# Shaping a minibinder against a Campylobacterota metallophosphoesterase

A histidine on a surface loop is the landmark of this site on a metallophosphoesterase from Campylobacterota. Around it lie many lysines, an arginine and a partly hydrophobic stretch of chain. The starting binder was a helical protein of 93 residues that met this surface mainly through its first helix.

Target sequence: MIIITNNINFFISKLYQRNLMNILFIGDIVGKPGRKMVKKYLPVLKKKENIDYVIANYENIAHGFGITVKTYEEMKNAGVDIFTGGNHTFDKKKDAIALLSEEKILRPLNYFEAPGRWYYEDENIIVISAMGNFTMPYGKNPFIEIKNFVEEKSNKFIFIDFHAEATAEKRTLFHLLKGKAGAIIGTHTHIGTDDLEIDEGTCYLTDIGLTGCRDNVIGIDENAPIMNSLTGLKHNFDVPKKCKTVFQAIVIKTDGIKSIEAKKYKAFDDSELEITQNATFNNEI

Starting binder: SYEDFLEEEAERLVESLFFDMFDEDDEVSPEKKAKEVIDDYLNMDFDDLYRGRIFIEAAEDFFRRNFKVDDDELEEVIREGYEELEELYRERR

Predicted starting complex, target first:
Amino acid sequence: MIIITNNINFFISKLYQRNLMNILFIGDIVGKPGRKMVKKYLPVLKKKENIDYVIANYENIAHGFGITVKTYEEMKNAGVDIFTGGNHTFDKKKDAIALLSEEKILRPLNYFEAPGRWYYEDENIIVISAMGNFTMPYGKNPFIEIKNFVEEKSNKFIFIDFHAEATAEKRTLFHLLKGKAGAIIGTHTHIGTDDLEIDEGTCYLTDIGLTGCRDNVIGIDENAPIMNSLTGLKHNFDVPKKCKTVFQAIVIKTDGIKSIEAKKYKAFDDSELEITQNATFNNEI
Amino acid sequence: SYEDFLEEEAERLVESLFFDMFDEDDEVSPEKKAKEVIDDYLNMDFDDLYRGRIFIEAAEDFFRRNFKVDDDELEEVIREGYEELEELYRERR
């Protein structure tokens, strides 16, 4: 009786530890304009939606390229809990290496033996930082690595920031892992897509889009990208001090394993937060 | 001209980095801020010595124009910047 009761209680306790949670994700935050928009809207959205976890992609927070101690602290103080990376993770290499000793600051799994961790795990959630292959740094196969990891992990909500150029790779990962991962949200292109869905309890969006300048070349002043395109020579990109801005976030309600509901939020300049897409999933036992 | 574009690019980049990196209330001296701006630029992947020299000159001009600087301190920052730029260029080949 006692031994059997303890085993049953152990299983029941694990199941009952899965509570409704609300997860907020912010994609690519681009420079000071982006950081200002996060500081403005994140507190409002956290309260409005009773957020348990805030996840954000940090790879562009320092002048559009990488992360520094100073910009990390600014976003942490604004309310970001878990930081995902991308192909610009190491652009400010000294600070990035120092920061990656923190368990909540992730770098993409694709790097072979780079500093840092590519996932965060606690009793409720697993967060994964990963990149695609096309036009990305040479690295590990993300599909094999994520599939193997997810198959070894169960009974937790698995959130994946898939930082990728190719929509085909994003869709491929979705179909590989739907019903197994809690969410797969694309980043990198800076352009939000209109394909938010929940299928088999997996929330998917091809790209959440940037937070930052919305009236230039994907968060960057247009002069250098134009000159690069016209000349074929490299020019240094800069983030303008003043621009028209956007805040973009997704809020995902989960039962602890599956996504039940998702809302895409946007705000422009100083506007109110608006829901621009939503999706639901009827999770039957 | 293309040279004029590069000079204007460097001026915009210095200003952009400065505004991104510092708040108006920062207690850091102008010379230390100049060092941080130059170090941040040199920490990025850059292509050539010529544009690096244009950037450092633009940084010096920006700080002298906008702040009351200690001449000796700023000159040392700028000299160190040029030395580091030349070291990076030799290593990158």

All structures and binding changes described here were predicted by computation, not observed in experiments. Each step made two mutations in the parent, meaning the best design up to that point.

## Step 1: Y2->W and L13->S

In binder helix 1, Y2 lay against target M227, L233 and H235 and hydrogen-bonded to H235, while L13 touched target N236. With Y2->W and L13->S, predicted binding was essentially unchanged, and the parent was kept.

W2 touched only target L233, whereas S13 hydrogen-bonded to target N236 and D238. Binder N43 also gained contacts with target K93 and K94. New polar contacts may have offset the lost packing.

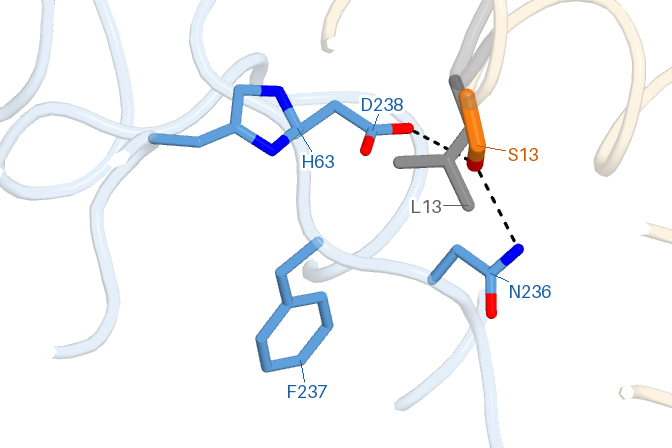
L13->S beside target H63, N236 and D238, with the old side chain gray, the new one orange and target residues blue. Here and below, any dashes link polar atoms that lie close in one sampled model; the text goes by what most predictions agree on, which may be fewer bonds.

## Step 2: L6->H and R12->Q

Binder L6 only grazed target H235, and R12, further along helix 1, rested on target N223. The variant carrying L6->H and R12->Q was predicted to bind worse and was dropped.

H6 found no steady partner, and Q12 merely brushed target D238. Binder Y2 lost its hold on target H235, as did F5 on target M227, suggesting that the start of the helix had loosened.

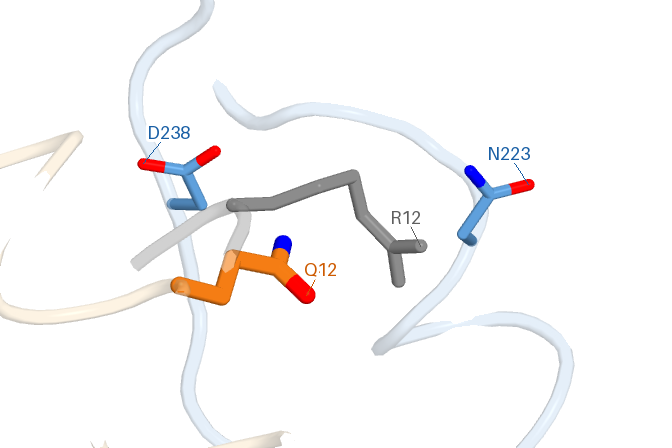
R12->Q with target N223 and D238.

## Step 3: L13->F and D20->Y

L13->F enlarged the side chain facing target N236. D20->Y replaced an aspartate near the end of helix 1 that formed a salt bridge with target R35 and hydrogen-bonded to the backbone of target K32 and H63. The calculation strongly disfavored the pair.

The variant could not be placed reliably on the target. Tyrosine probably could not reproduce the compact, charged network of D20, although this step did not separate the two mutations.

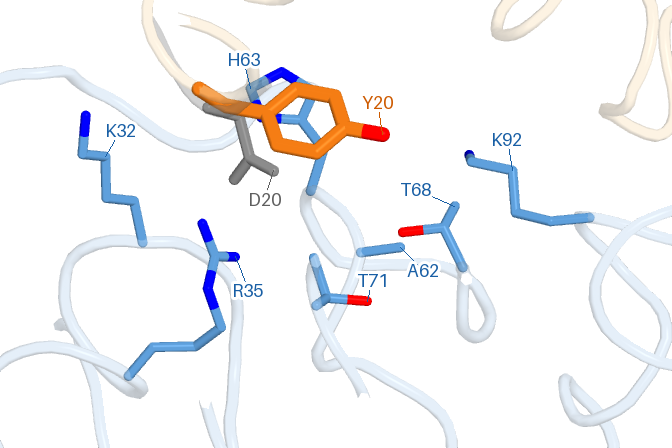
D20->Y with target K32, R35, H63 and nearby residues.

## Step 4: Y2->M and D20->Q

Y2->M removed the ring and hydroxyl that engaged target H235, and D20->Q put a longer, neutral amide in place of the carboxylate paired with target R35. Predicted binding was far weaker, so the parent stayed.

No trustworthy pose emerged. Glutamine can hydrogen-bond, so polarity alone may be insufficient at position 20, though losing Y2 could also have contributed.

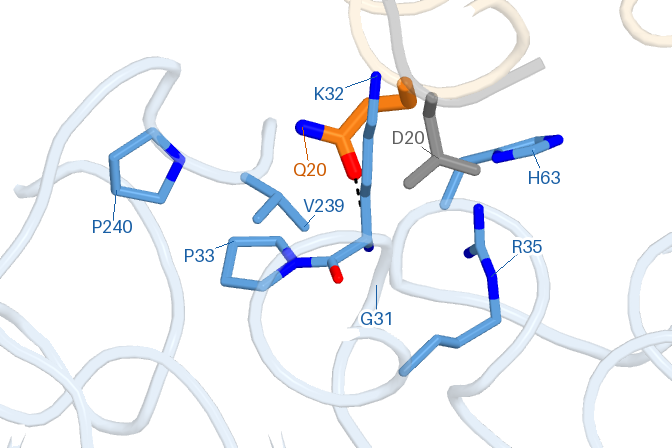
D20->Q among target residues including K32, R35 and H63.

## Step 5: D20->T and Y41->N

D20->T offered target K32, R35 and H63 a small, uncharged side chain. Y41->N, in helix 2, changed a residue that scarcely reached target N236. This was a much poorer predicted binder and was discarded.

Its position on the target was uncertain. Loss of the aspartate was the likely common cause in steps 3 to 5, although Y41 might also have supported the binder's fold.

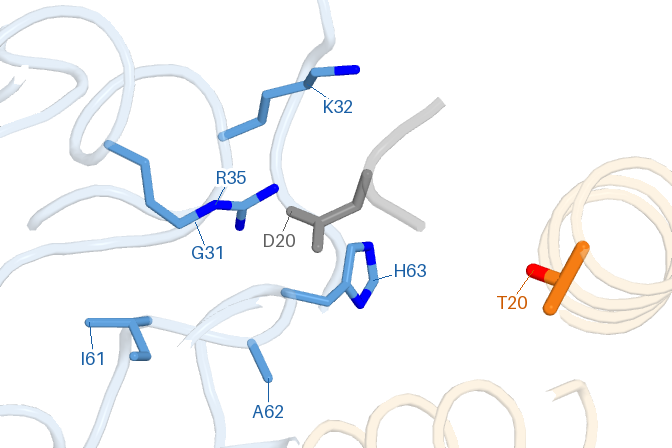
D20->T laid onto the parent's pose, near target K32, R35 and H63.

## Step 6: L13->N and F22->R

L13->N made the contact with target N236 polar. F22->R altered the loop after helix 1, where the backbone of F22 hydrogen-bonded to target K32. The combination was computed to be unfavorable and was not kept.

N13 hydrogen-bonded to target N236 and D238, much as serine had. R22 kept the backbone bond, but binder D23 lost its salt bridge to target K32, and binder K33 came close to the like-charged target K70. A disturbed loop seemed the likelier cause.

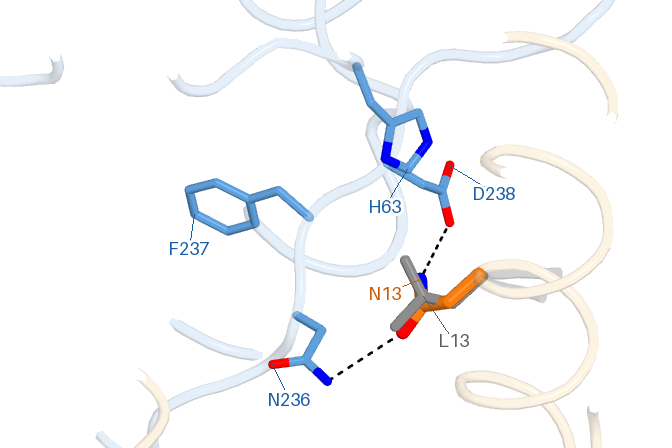
L13->N with target H63, N236, F237 and D238.

## Step 7: D26->E and E57->R

D26->E lengthened a loop residue that formed a salt bridge with target K70. E57->R reversed a charge in helix 3 that had no steady contact with the target. The variant was predicted to bind better and became the parent, carrying both mutations forward.

E26 kept the same salt bridge, and R57 likewise had no steady partner. The contacts did not explain the gain, and neither mutation could be credited alone.

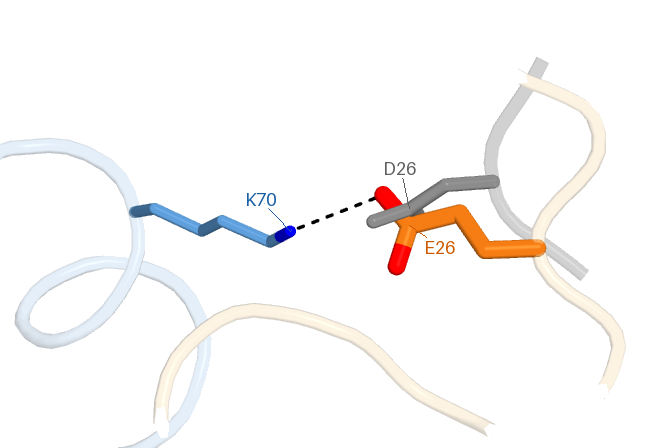
D26->E with target K70.

## Step 8: F19->Y and F22->L

Binder F19, late in helix 1, lay against target K32 and K241, and both it and F22 hydrogen-bonded to that K32 through their backbones. F19->Y with F22->L made predicted binding much weaker, and the parent stood.

Both backbone bonds survived, but Y19 packed only against target K241. As in step 6, binder D23 lost target K32 and binder K33 approached target K70. The F22 side chain may have helped shape the loop that presented D23.

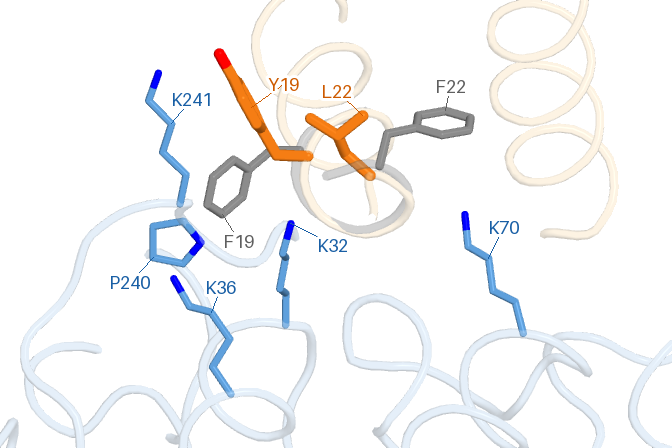
F19->Y and F22->L near target K32, K70 and K241.

## Step 9: S16->A and F19->I

S16->A removed a helix 1 hydroxyl that hydrogen-bonded to target H63 and the backbone of target V239. F19->I replaced the ring lying on target K32 and K241. The pair was disfavored by the calculation and set aside.

A16 touched only target D238, while I19 retained its backbone bond and the contact with target K241. The missing serine hydrogen bonds offered the simplest explanation.

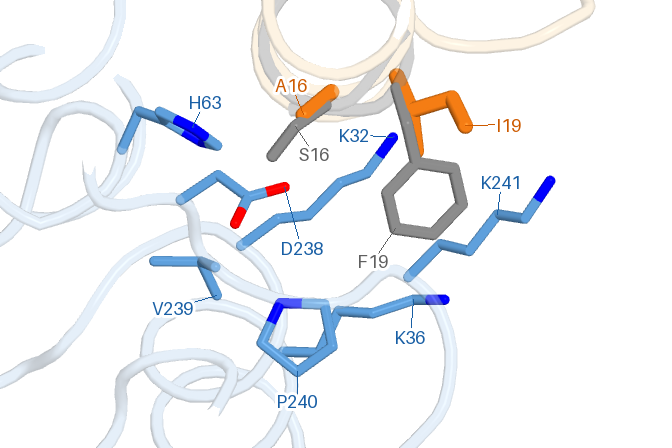
S16->A and F19->I near target K32, H63, D238, V239 and K241.

## Step 10: E9->R and F22->Y

E9->R reversed the charge of a helix 1 residue that touched target H235 and N236 and hydrogen-bonded to the latter's backbone. F22->Y added a hydroxyl in the loop beside target K32. This design was predicted to bind far worse and was dropped.

R9 kept the backbone bond, adding a hydrogen bond to target N223 and a salt bridge to target D238. Yet binder D23 again lost target K32, suggesting that even a conservative change at position 22 upset the loop.

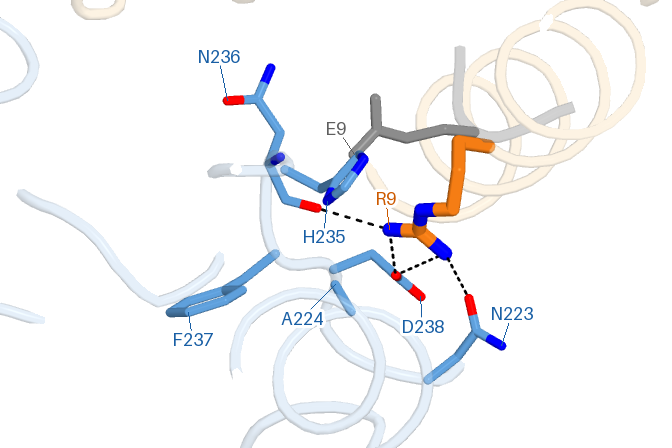
E9->R near target N223, H235, N236 and D238.

## Step 11: F19->I and N43->D

F19->I, beside target K32 and K241, was now paired with N43->D. In this parent, N43 of helix 2 touched target K92 and K94 and hydrogen-bonded to the backbone of target K93 and K94. The calculation showed no clear preference, so the parent remained.

I19 behaved as before, and D43 kept contacts with target K92 and K93 only. Unless the mutations offset each other, isoleucine was tolerated at position 19, pointing to S16->A as the liability in step 9.

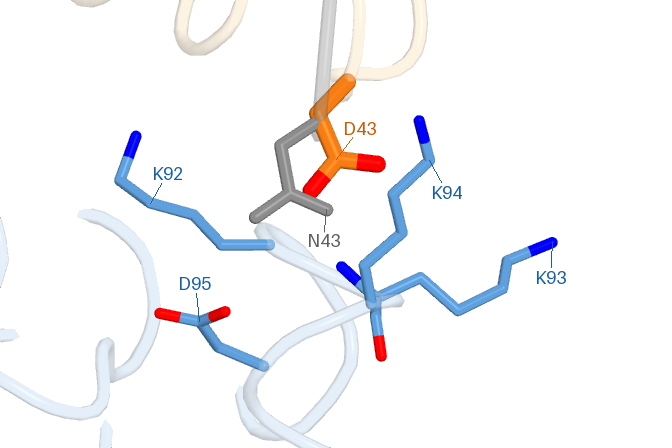
N43->D with target K92, K93, K94 and D95.

## Step 12: F5->Y and L13->F

F5->Y added a hydroxyl to the helix 1 ring resting on target M227 and H235, and L13->F enlarged a residue that touched only target N236. Predicted binding was stronger, and both mutations passed into the new parent.

Y5 kept the same partners. F13 spread across target H63, N236 and F237, and the backbone of binder L17 gained a hydrogen bond to target H63. Broader packing plausibly helped, though Y5 may have shared the credit. The result also implicated D20->Y in step 3.

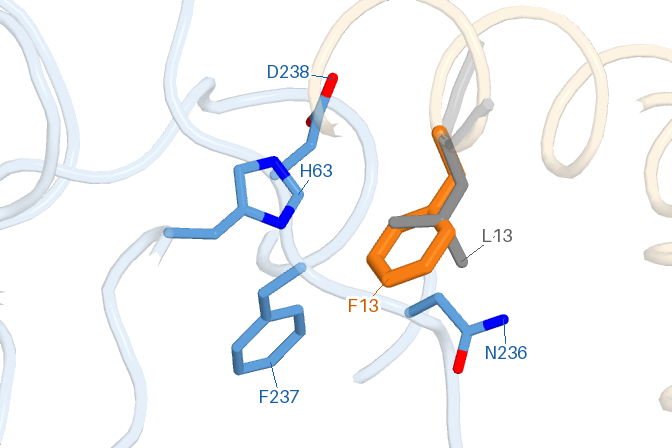
L13->F with target H63, N236, F237 and D238.

## Step 13: S16->R and N43->R

S16->R replaced the small residue bonded to target H63 and V239, while N43->R replaced the amide lying along target K92 to K94. The result was a poorer predicted binder and was not retained.

R16 formed salt bridges with target D221 and D238 but gave up the serine's hydrogen bonds, and R43 hardly reached target D91. Binder F13 lost target F237, and L17 lost its bond to target H63. The new ion pairs apparently could not replace the close fit of shorter side chains.

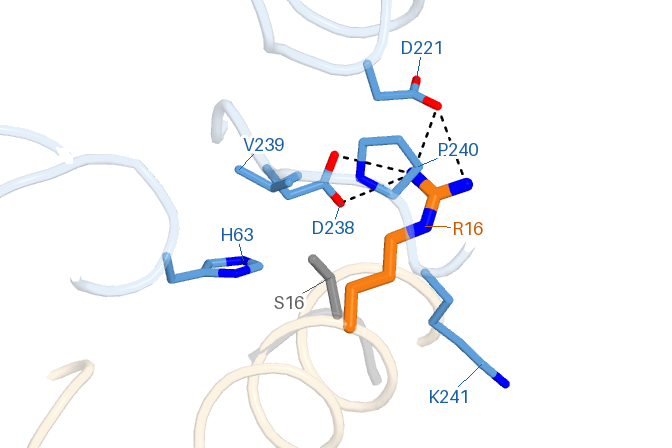
S16->R near target H63, D221, D238 and V239.

## Step 14: D20->H and F22->I

D20->H placed an imidazole where the carboxylate met target K32, R35 and H63. F22->I put a branched side chain on the loop residue bonded to target K32. Together they were computed to be highly unfavorable, and the parent was kept.

There was no dependable pose to inspect. Both positions had appeared sensitive earlier, so either mutation could have been responsible.

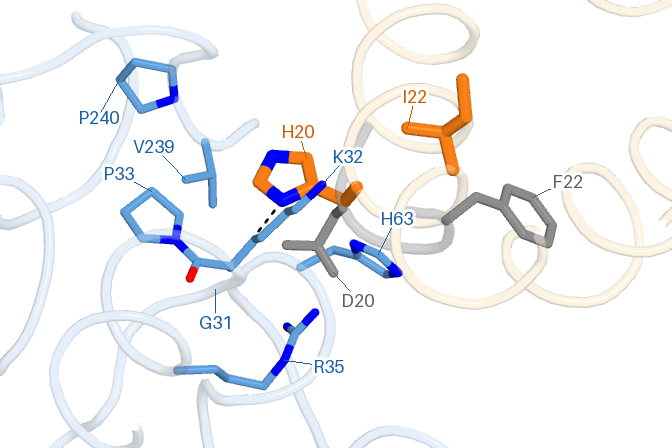
D20->H and F22->I near target K32, R35 and H63.

## Step 15: F13->Y and R51->K

F13->Y added a hydroxyl to the ring covering target H63, N236 and F237. R51->K changed a helix 3 residue that hydrogen-bonded to the backbone of target K234. Predicted binding stayed about level, and neither mutation was adopted.

Y13 kept the ring's partners and added target D238, while K51 preserved the backbone bond. Binder S16 traded its bond to target V239 for one to target D238. Both replacements seemed to conserve the relevant chemistry.

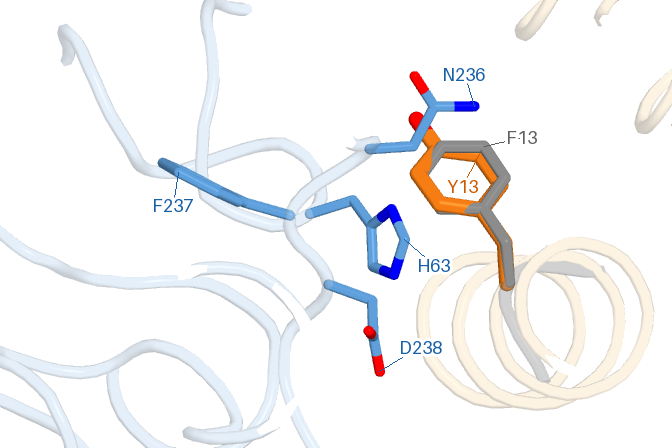
F13->Y with target H63, N236, F237 and D238.

## Step 16: E9->R and F13->I

E9->R, beside target H235 and N236, was combined with F13->I, which removed the ring from target H63, N236 and F237. The variant was predicted to bind about as well as the parent, which was retained.

I13 touched target N236, F237 and D238 but no longer H63. Binder R9 and R12 formed salt bridges with target D238, and R12 also with target D221, perhaps compensating. Tolerance of R9 here made F22->Y the likelier cause of the loss in step 10.

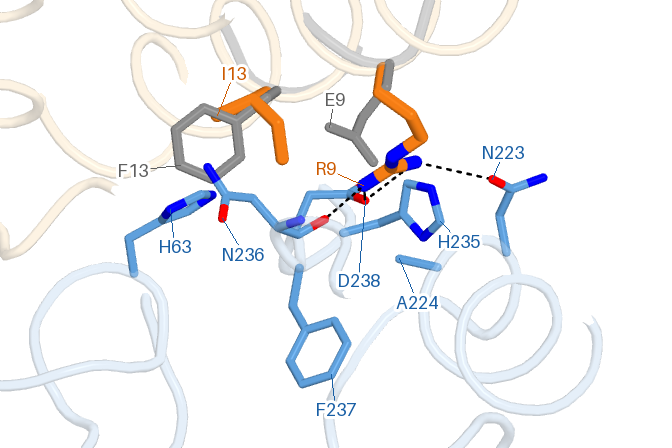
F13->I and E9->R near target H63, N236, F237 and D238.

## What the target wants from a binder

The best design came from step 12. It carried F5->Y, L13->F, D26->E and E57->R and was predicted to bind better than the start, with a confidently modelled interface.

Final binder: SYEDYLEEEAERFVESLFFDMFDEDEEVSPEKKAKEVIDDYLNMDFDDLYRGRIFIRAAEDFFRRNFKVDDDELEEVIREGYEELEELYRERR

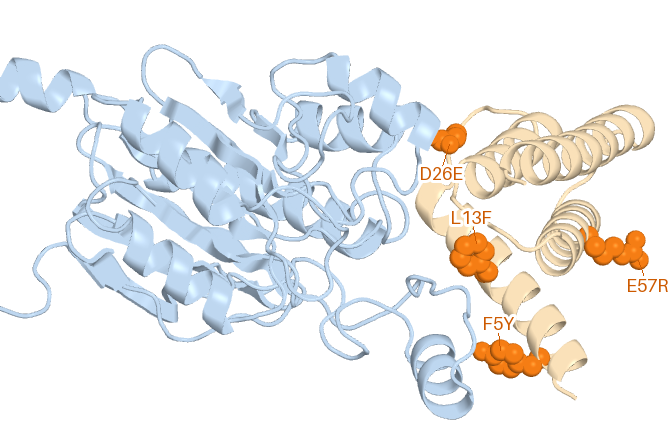
The final complex, with the target pale blue, the binder pale orange and side chains that differ from the start as orange spheres.

The predictions favored a helix laid across target H63, with aspartate at binder position 20 to engage target R35 and the nearby backbone, and a small hydrogen-bonding serine at 16. Phenylalanine at 13 gave broad packing, with tyrosine a comparable option. Tyrosines at 2 and 5 covered the patch around target H235, while acidic D23, E26 and D40 paired with target K32, K70 and K92, respectively. Binder positions 9, 19, 43 and 51 appeared to accept some variation.

The calculations argued against replacing binder D20, S16 or F22, although each was only changed alongside another residue. F22 appeared to matter indirectly, since every replacement with a usable pose cost D23 its salt bridge. Extra salt bridges brought no predicted gain when they came at the expense of these existing contacts.